The target is a bacterial DUF3127 domain-containing protein: MFEITGTIKKIFDEQTFGSGFNKREFVLTIEDGRFPQDIKFECVKDKVSLLASLNPGDKAKVSFDLRGREWKENYYVNLNAWKIEPVDASPDAPPPEDDGAPLPEEPGETINDDDVPF

The starting design is a helical minibinder of 68 residues: SRYYAIVAAKLGPALKAIERFEREGYTKEAARAAIDEIDRWAEENPDYAEFPHEVMSMIFYLEGVIEQ

Predicted structure:
Amino acid sequence: MFEITGTIKKIFDEQTFGSGFNKREFVLTIEDGRFPQDIKFECVKDKVSLLASLNPGDKAKVSFDLRGREWKENYYVNLNAWKIEPVDASPDAPPPEDDGAPLPEEPGETINDDDVPF
Amino acid sequence: SRYYAIVAAKLGPALKAIERFEREGYTKEAARAAIDEIDRWAEENPDYAEFPHEVMSMIFYLEGVIEQ
Repeated sequence: MFEITGTIKKIFDEQTFGSGFNKREFVLTIEDGRFPQDIKFECVKDKVSLLASLNPGDKAKVSFDLRGREWKENYYVNLNAWKIEPVDASPDAPPPEDDGAPLPEEPGETINDDDVPF
Repeated sequence: SRYYAIVAAKLGPALKAIERFEREGYTKEAARAAIDEIDRWAEENPDYAEFPHEVMSMIFYLEGVIEQ
């Protein structure tokens, strides 16, 4: 089971094929480090509906399967999303987990270089 | 649409396999047969060095049906 949280950057148009196979791709921006990663996922068949209520800029937790295959020494991988949960977009959302008591930001909050005279 | 028609023409064997799988009732056996059909077509086509991304999407979907 794989999960990742990020910001919806783009939702592509749905692709529908003649036999009823359909899919919809989207991009999630992951900012776990100094370099954002724009990761493309896809929803197929009935999972396409997961994207109907989402918009670029929304924060979401995406649950997905990691699918892969080798063919003639080519390696293929898809990230197949099967659940997408909105995440609270409050400006000062608490850390990933904690009490509901949002104390004033203490010295442990991220400080920009400009705020540190030393 | 025109884009859809162009894509379908390039993906024909895989789309036919998906259509057959659906006609056979979305069973695990039909999904396995559809993957085998796609693979056989690719093996018999000497110019088919790689799978298009859309064909891989279809194969992975069918694998998900088998694993349920």

The site spans several target strands and their loops. It offers two aromatic patches, Phe17 with Phe21 and Trp71 with Tyr76, along with charged side chains that include Lys23, Glu42, Lys45, Arg67 and Arg69. All structures and binding changes here are computed, not measured. Each trial applies its swaps to the reference, meaning the best design so far, and is compared with it. Swapped residues always belong to the binder.

Trial 1 makes Glu43→Tyr and Ser57→Trp. Glu43, in helix 2, rests against target Trp71, while Ser57, in helix 4, touches target Phe21 and hydrogen-bonds to Lys23 and Glu42. Given these swaps, the binder is predicted to bind far worse, so the starting design stays. No reliable pose emerges. Tryptophan may be too large for the serine's polar niche, though the two swaps cannot be separated.

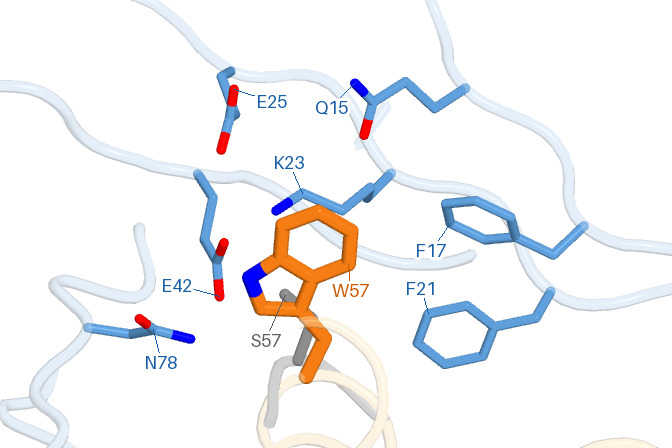
Ser57→Trp near target Phe21, Lys23 and Glu42, with the old side chain gray, the new one orange and target residues blue. These views use one predicted model apiece and draw its polar contacts as dashes; the text goes by what most predictions agree on, which may be fewer bonds.

Trial 2 combines Ile18→Val in helix 1 with Glu54→Asp and Met58→Val in helix 4. On the target, Ile18 touches Ser19, Glu54 touches Phe17, and Met58 touches both Phe17 and Phe21. The predicted effect is weaker binding, and the swaps are dropped. Asp54 gains a salt bridge to target Lys23, but Val18 loses its contact and neither helix 4 residue reaches Phe17. Shortening three side chains at once probably costs too much packing.

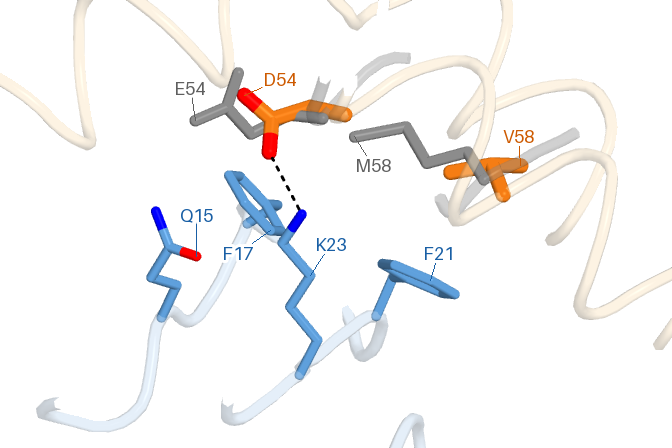
Glu54→Asp and Met58→Val beside target Phe17, Phe21 and Lys23.

Trial 3 tests Tyr4→Asp in helix 1 and Trp41→Gln in helix 2, where neither old residue has a lasting target contact. The variant is expected to bind more tightly, and it becomes the reference. The new residues have no lasting contact either, and binder Ile18 leaves target Ser19, so the contacts do not explain the gain.

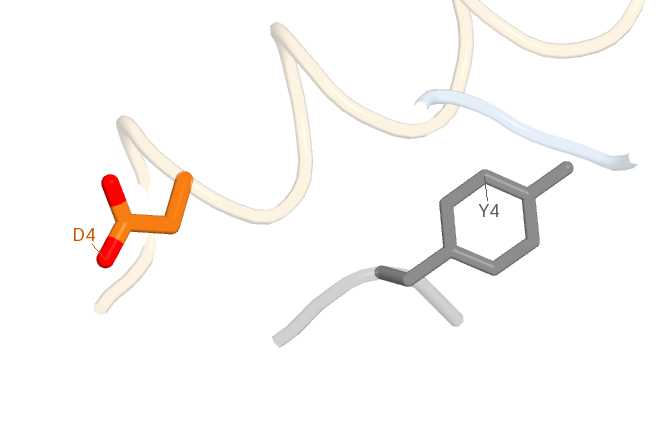
Tyr4→Asp, with the old binder laid onto the new pose and no target residue close enough to draw.

Trial 4 brings Ala42→Val, Phe51→Trp and Gly64→Gln. Ala42 touches target Trp71, and Gly64 grazes Arg67. Phe51, in a loop, lies against target Trp71 and Tyr76 and makes a backbone hydrogen bond to the latter. The predicted call is strongly unfavorable, so the reference stands. The pose shifts, Val42 stays on Trp71, Gln64 only brushes target Val44, and Trp51 disengages. The added bulk may prevent the original seating, with no single swap clearly responsible.

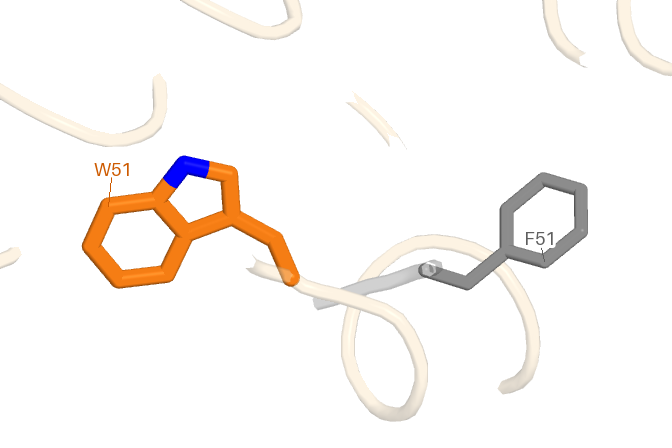
Phe51→Trp, with the old binder overlaid on the new pose and no target residue near enough to show.

Trial 5 makes Leu15→Ile and Met56→Leu. Leu15, in helix 1, contacts target Phe17, and Met56, in helix 4, lies against target Arg69 and Tyr76. The modelled result is a probable improvement, and both swaps carry forward. The new residues keep the same partners, while binder Glu22 gains a hydrogen bond to target Ser19, binder Tyr48 a backbone bond to Trp71, and binder Phe51 a contact with Arg69. Small changes in hydrophobic shape may help the surrounding interface settle.

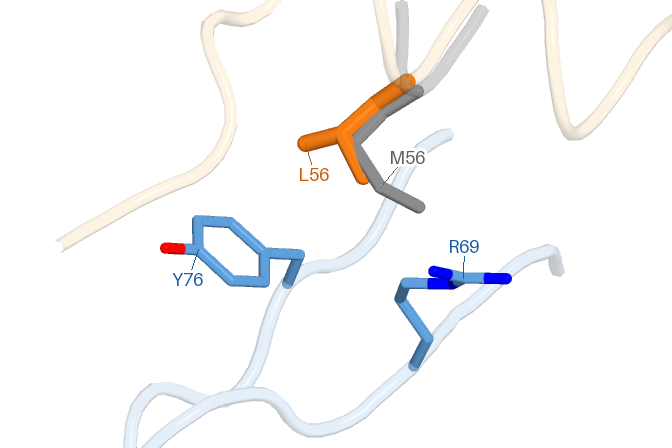
Met56→Leu beside target Arg69 and Tyr76.

Trial 6 pairs Ile35→Gln with His53→Arg. Ile35, in helix 2, grazes target Arg69, and His53, in helix 4, hydrogen-bonds to target Lys23, Glu25 and Glu42. With these swaps the binder is expected to bind about as before, and the reference stays. Gln35 has no stable contact, and Arg53 gives up the hydrogen bonds and sits near the like charge of target Lys40. The histidine's network therefore seems to contribute less than its appearance suggests.

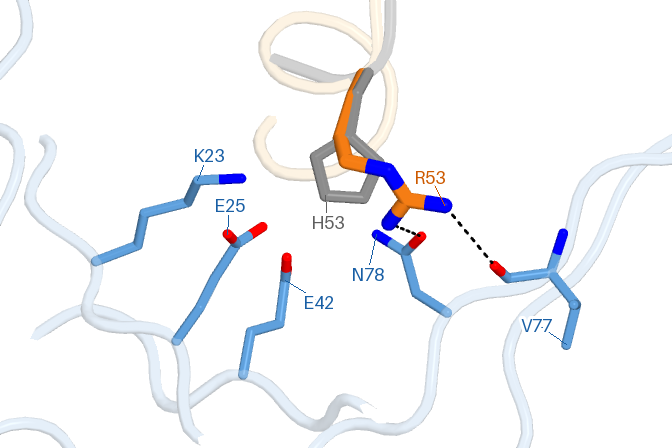
His53→Arg with target Lys23, Glu25 and Glu42.

Trial 7 changes helix 3 with Tyr48→Arg, Ala49→Leu and Glu50→Met. Backbone hydrogen bonds link Tyr48 to target Trp71 and Lys72, and Ala49 to Asn74, while Glu50 only skims this region. The computed effect is that binding weakens, so none is kept. Leu49 retains its bond and Met50 remains peripheral, but Arg48 loses the tyrosine's bonds. The aromatic side chain may help position this stretch of backbone.

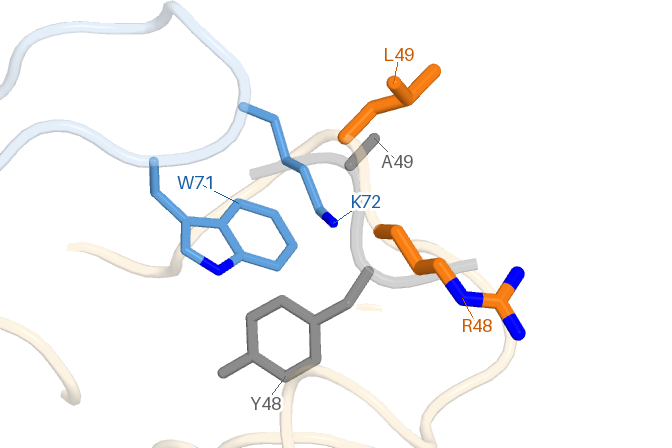
Ala49→Leu and Tyr48→Arg near target Trp71 and Lys72.

Trial 8 tests Glu22→Leu and Phe60→Glu. Glu22 hydrogen-bonds to target Ser19, and Phe60, in helix 4, lies across target Arg67, Gly68, Arg69 and Asn78. The variant is predicted to bind less tightly than the reference and is set aside. In a shifted pose, Leu22 touches target Gly20, and Glu60 bonds to Asn78 and Asn80 but approaches the negative Glu42. Helix 3 also loses its backbone bonds to the target. Trading a broad ring for a charge near another acid is a plausible cause.

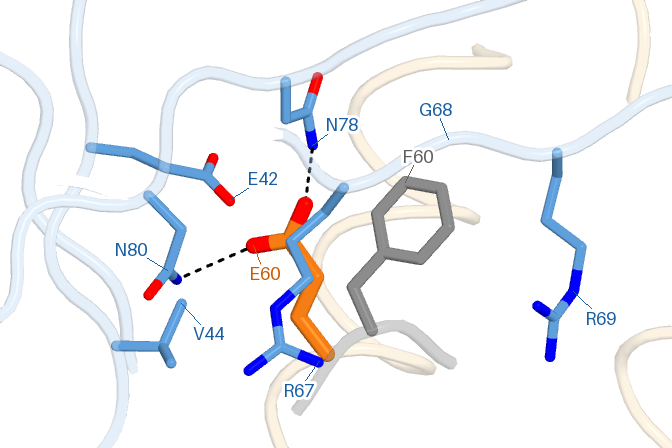
Phe60→Glu among target Glu42, Arg67, Arg69, Asn78 and Asn80.

Trial 9 makes Phe51→His and Tyr61→Phe. Phe51 contacts target Arg69, Trp71 and Tyr76, while Tyr61, in helix 4, contacts target Phe21, Val44 and Lys45. As modelled, this is a probable wash, leaving the reference in place. Phe61 keeps the same partners, suggesting that the hydroxyl is dispensable. His51 loses its target contacts, while binder Asp4 picks up target Gln15, Thr16 and Phe17, perhaps in compensation. Disengaging position 51 is thus unlikely to explain trial 4 by itself.

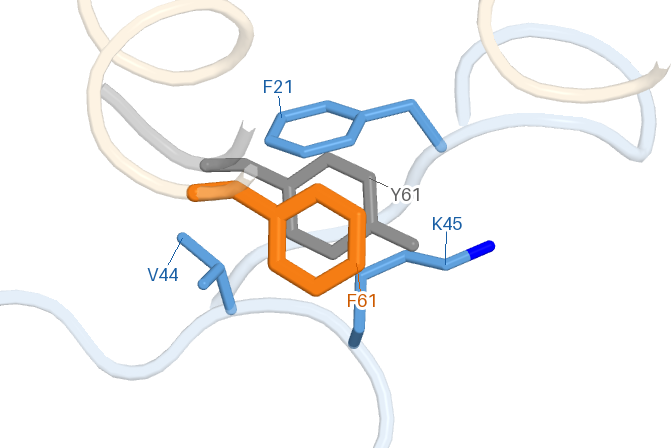
Tyr61→Phe beside target Phe21, Val44 and Lys45.

Trial 10 combines Glu19→His, Glu50→Trp and His53→Tyr. Both glutamates only brush the target, whereas His53 bonds to target Lys23, Glu25 and Glu42. Given all three, the binder is predicted to bind much the same, and they are not adopted. Each new ring makes only glancing contact. Once again, the hydrogen bonds at position 53 disappear without an evident net cost.

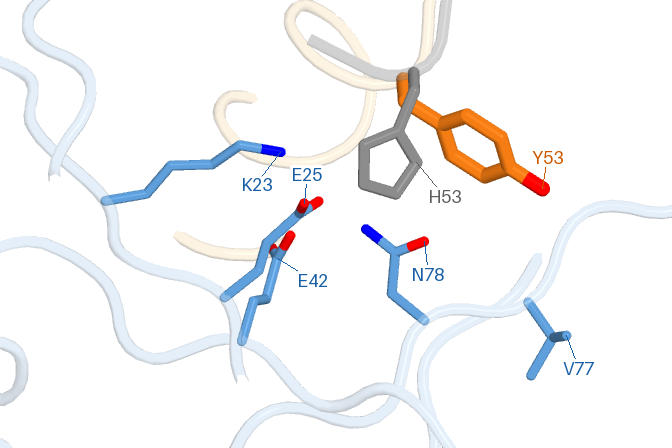
His53→Tyr with target Lys23, Glu25, Glu42, Val77 and Asn78.

Trial 11 introduces Ile15→Arg and Ile35→Lys. Ile15 sits against target Phe17, and Ile35 is just within reach of target Arg69. The expected effect is weaker binding, so both isoleucines stay. Arg15 only skims Phe17 and Ser19, Lys35 puts a positive charge near Arg69, and binder Glu22 and His53 lose hydrogen bonds. Lost hydrophobic contact and charge repulsion could both contribute.

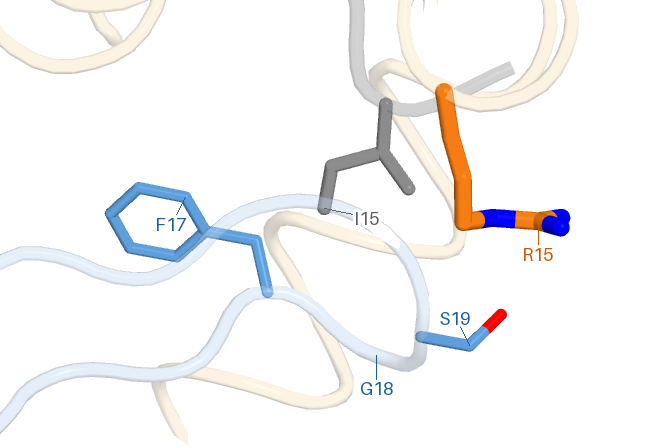
Ile15→Arg near target Phe17, Gly18 and Ser19.

Trial 12 makes Ile18→Tyr, Ala42→Trp and Ser57→Thr. On the target, Ile18 grazes Phe21, Ala42 meets Trp71, and Ser57 touches Phe21 while bonding to Lys23 and Glu42. This variant is predicted to bind less tightly, and the reference holds. Tyr18 gains a hydrogen bond to target Lys45, and Thr57 keeps the serine's bonds and adds one to Asn78. Trp42 still meets target Trp71, but binder Tyr48 loses its backbone bonds there and at Lys72. Crowding around Trp71 may outweigh the added contacts.

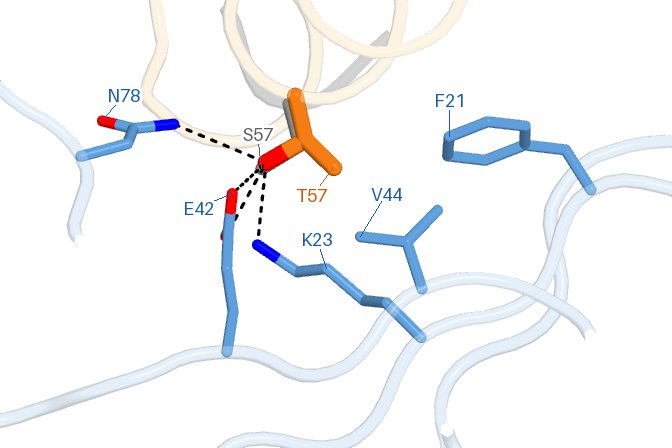
Ser57→Thr among target Phe21, Lys23, Glu42, Val44 and Asn78.

Trial 13 tests Tyr26→Gly, Ala33→Glu and Leu56→Met. Tyr26, in a loop, and Ala33, in helix 2, have no lasting target contact, while Leu56 touches target Arg69 and Tyr76. The computed call is favorable, and this becomes the reference. Gly26 and Glu33 remain off the interface, Met56 additionally reaches target Trp71, and binder Asp4 engages target Gln15 and Thr16. Exchanging methionine and leucine has now accompanied a gain in each direction, so neither can be credited alone.

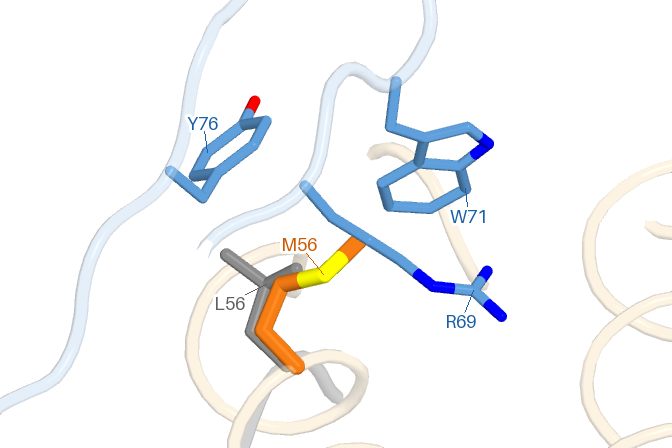
Leu56→Met beside target Arg69, Trp71 and Tyr76.

Trial 14 applies Glu63→Arg and Glu67→Gln near the end of helix 4. Glu63 forms a salt bridge with target Arg69, and Glu67 forms one with target Arg67. A large impairment is predicted, and the glutamates stay. Both bridges vanish: Gln67 only brushes Arg67, and Arg63, despite bonding to the backbone of target Gly68, sets its positive charge against Arg69. This arginine pair appears to need acidic partners.

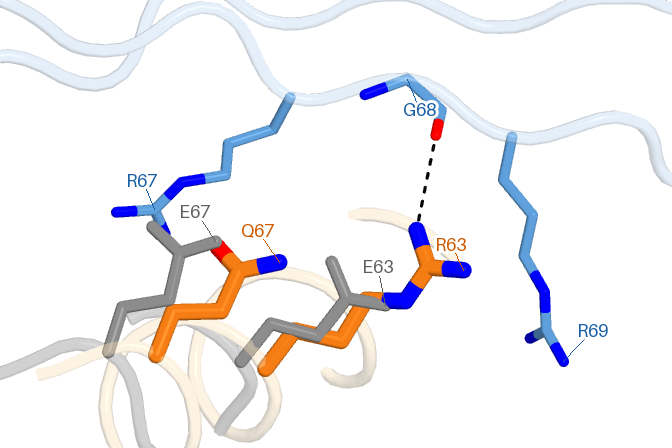
Glu63→Arg and Glu67→Gln with target Arg67, Gly68 and Arg69.

Trial 15 pairs Ser57→Asp with Met58→Leu. Both old residues touch target Phe21, and the serine also bonds to Lys23 and Glu42. With this pair the binder is expected to bind about as well, so the reference is unchanged. Both new residues keep Phe21. Asp57 forms a salt bridge with target Lys23 and a hydrogen bond to Asn78, gains that repulsion from nearby Glu42 may cancel.

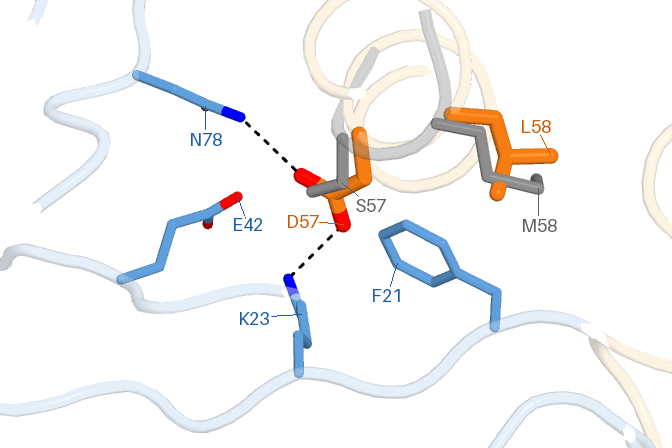
Ser57→Asp and Met58→Leu near target Phe21, Lys23, Glu42 and Asn78.

Trial 16 makes Glu54→Val and Met56→Ser. Glu54 leans on target Phe17, and Met56 on target Arg69, Trp71 and Tyr76. Predicted binding gets neither stronger nor weaker, and the swaps are not kept. Val54 preserves the Phe17 contact, Ser56 barely reaches Arg69 and Tyr76, and binder Ser57 gains a bond to target Asn78. Either the methionine's packing is dispensable or the other changes offset its loss.

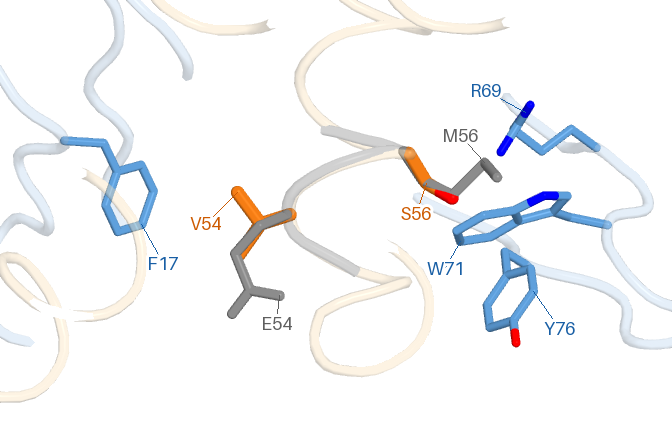
Met56→Ser and Glu54→Val with target Phe17, Arg69, Trp71 and Tyr76.

Trial 17 tests Ile35→Glu and Ser57→Met. Ile35 grazes target Arg69, and Ser57 bonds to target Lys23 and Glu42 beside Phe21. The variant is expected to bind far less tightly than the reference and is dropped. Glu35 gains a salt bridge to Arg69, and Met57 spreads over target Phe17, Phe21, Lys23 and Val44, but the serine's hydrogen bonds are gone. As in trial 1, a large, mostly nonpolar residue here may deprive the target's charges of a polar partner.

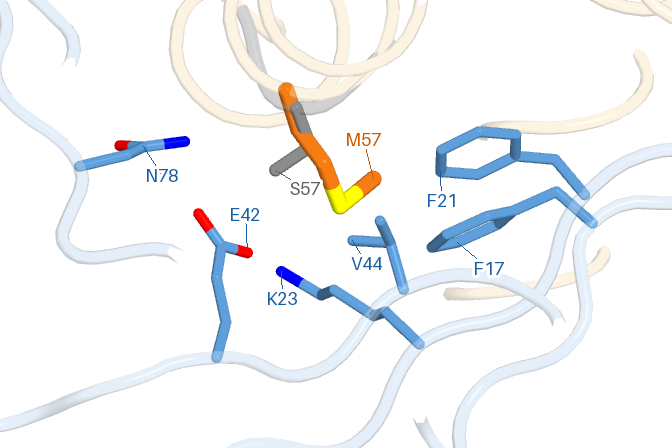
Ser57→Met among target Phe17, Phe21, Lys23, Glu42 and Val44.

The best design overall comes from trial 13. It carries Tyr4→Asp, Leu15→Ile, Tyr26→Gly, Ala33→Glu and Trp41→Gln, with position 56 back at methionine. Its interface is modelled with confidence, and it is predicted to bind far better than the start.

Its sequence is: SRYDAIVAAKLGPAIKAIERFEREGGTKEAAREAIDEIDRQAEENPDYAEFPHEVMSMIFYLEGVIEQ

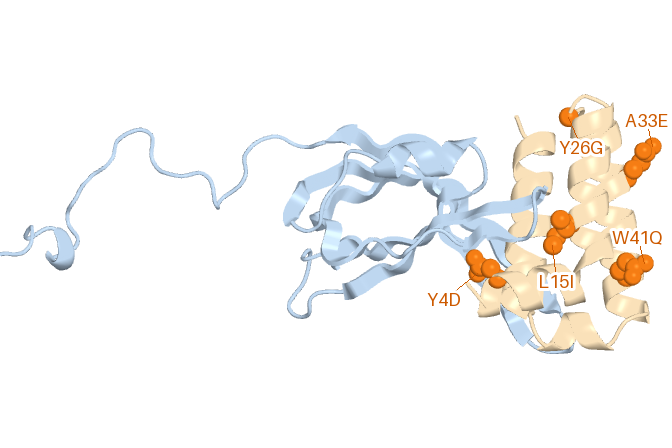
The final complex, with the target pale blue, the binder pale orange and side chains that differ from the start as orange spheres.

The predictions favor an interface built around binder helix 4, although every trial changes several residues and so each preference is an inference. Acids at positions 63 and 67 pair with target Arg69 and Arg67, with binder Phe60 lying across the same arginines. Position 57 suits a small polar residue facing target Lys23 and Glu42, with serine retained and aspartate tolerated. Target Phe17 and Phe21 favor hydrophobic cover from isoleucines at 15 and 18, methionine or leucine at 58, and an aromatic ring at 61. Near target Trp71, the predictions favor keeping binder Ala42 and Tyr48, while positions 53 and 56 appear more forgiving.

The predictions argue against bulk at binder positions 42 and 57, charge in place of the hydrophobic residues at 15 and 60, positive residues facing target Arg69, and shortening several side chains around target Phe17 together. Extra contacts alone do not reliably signal better predicted binding.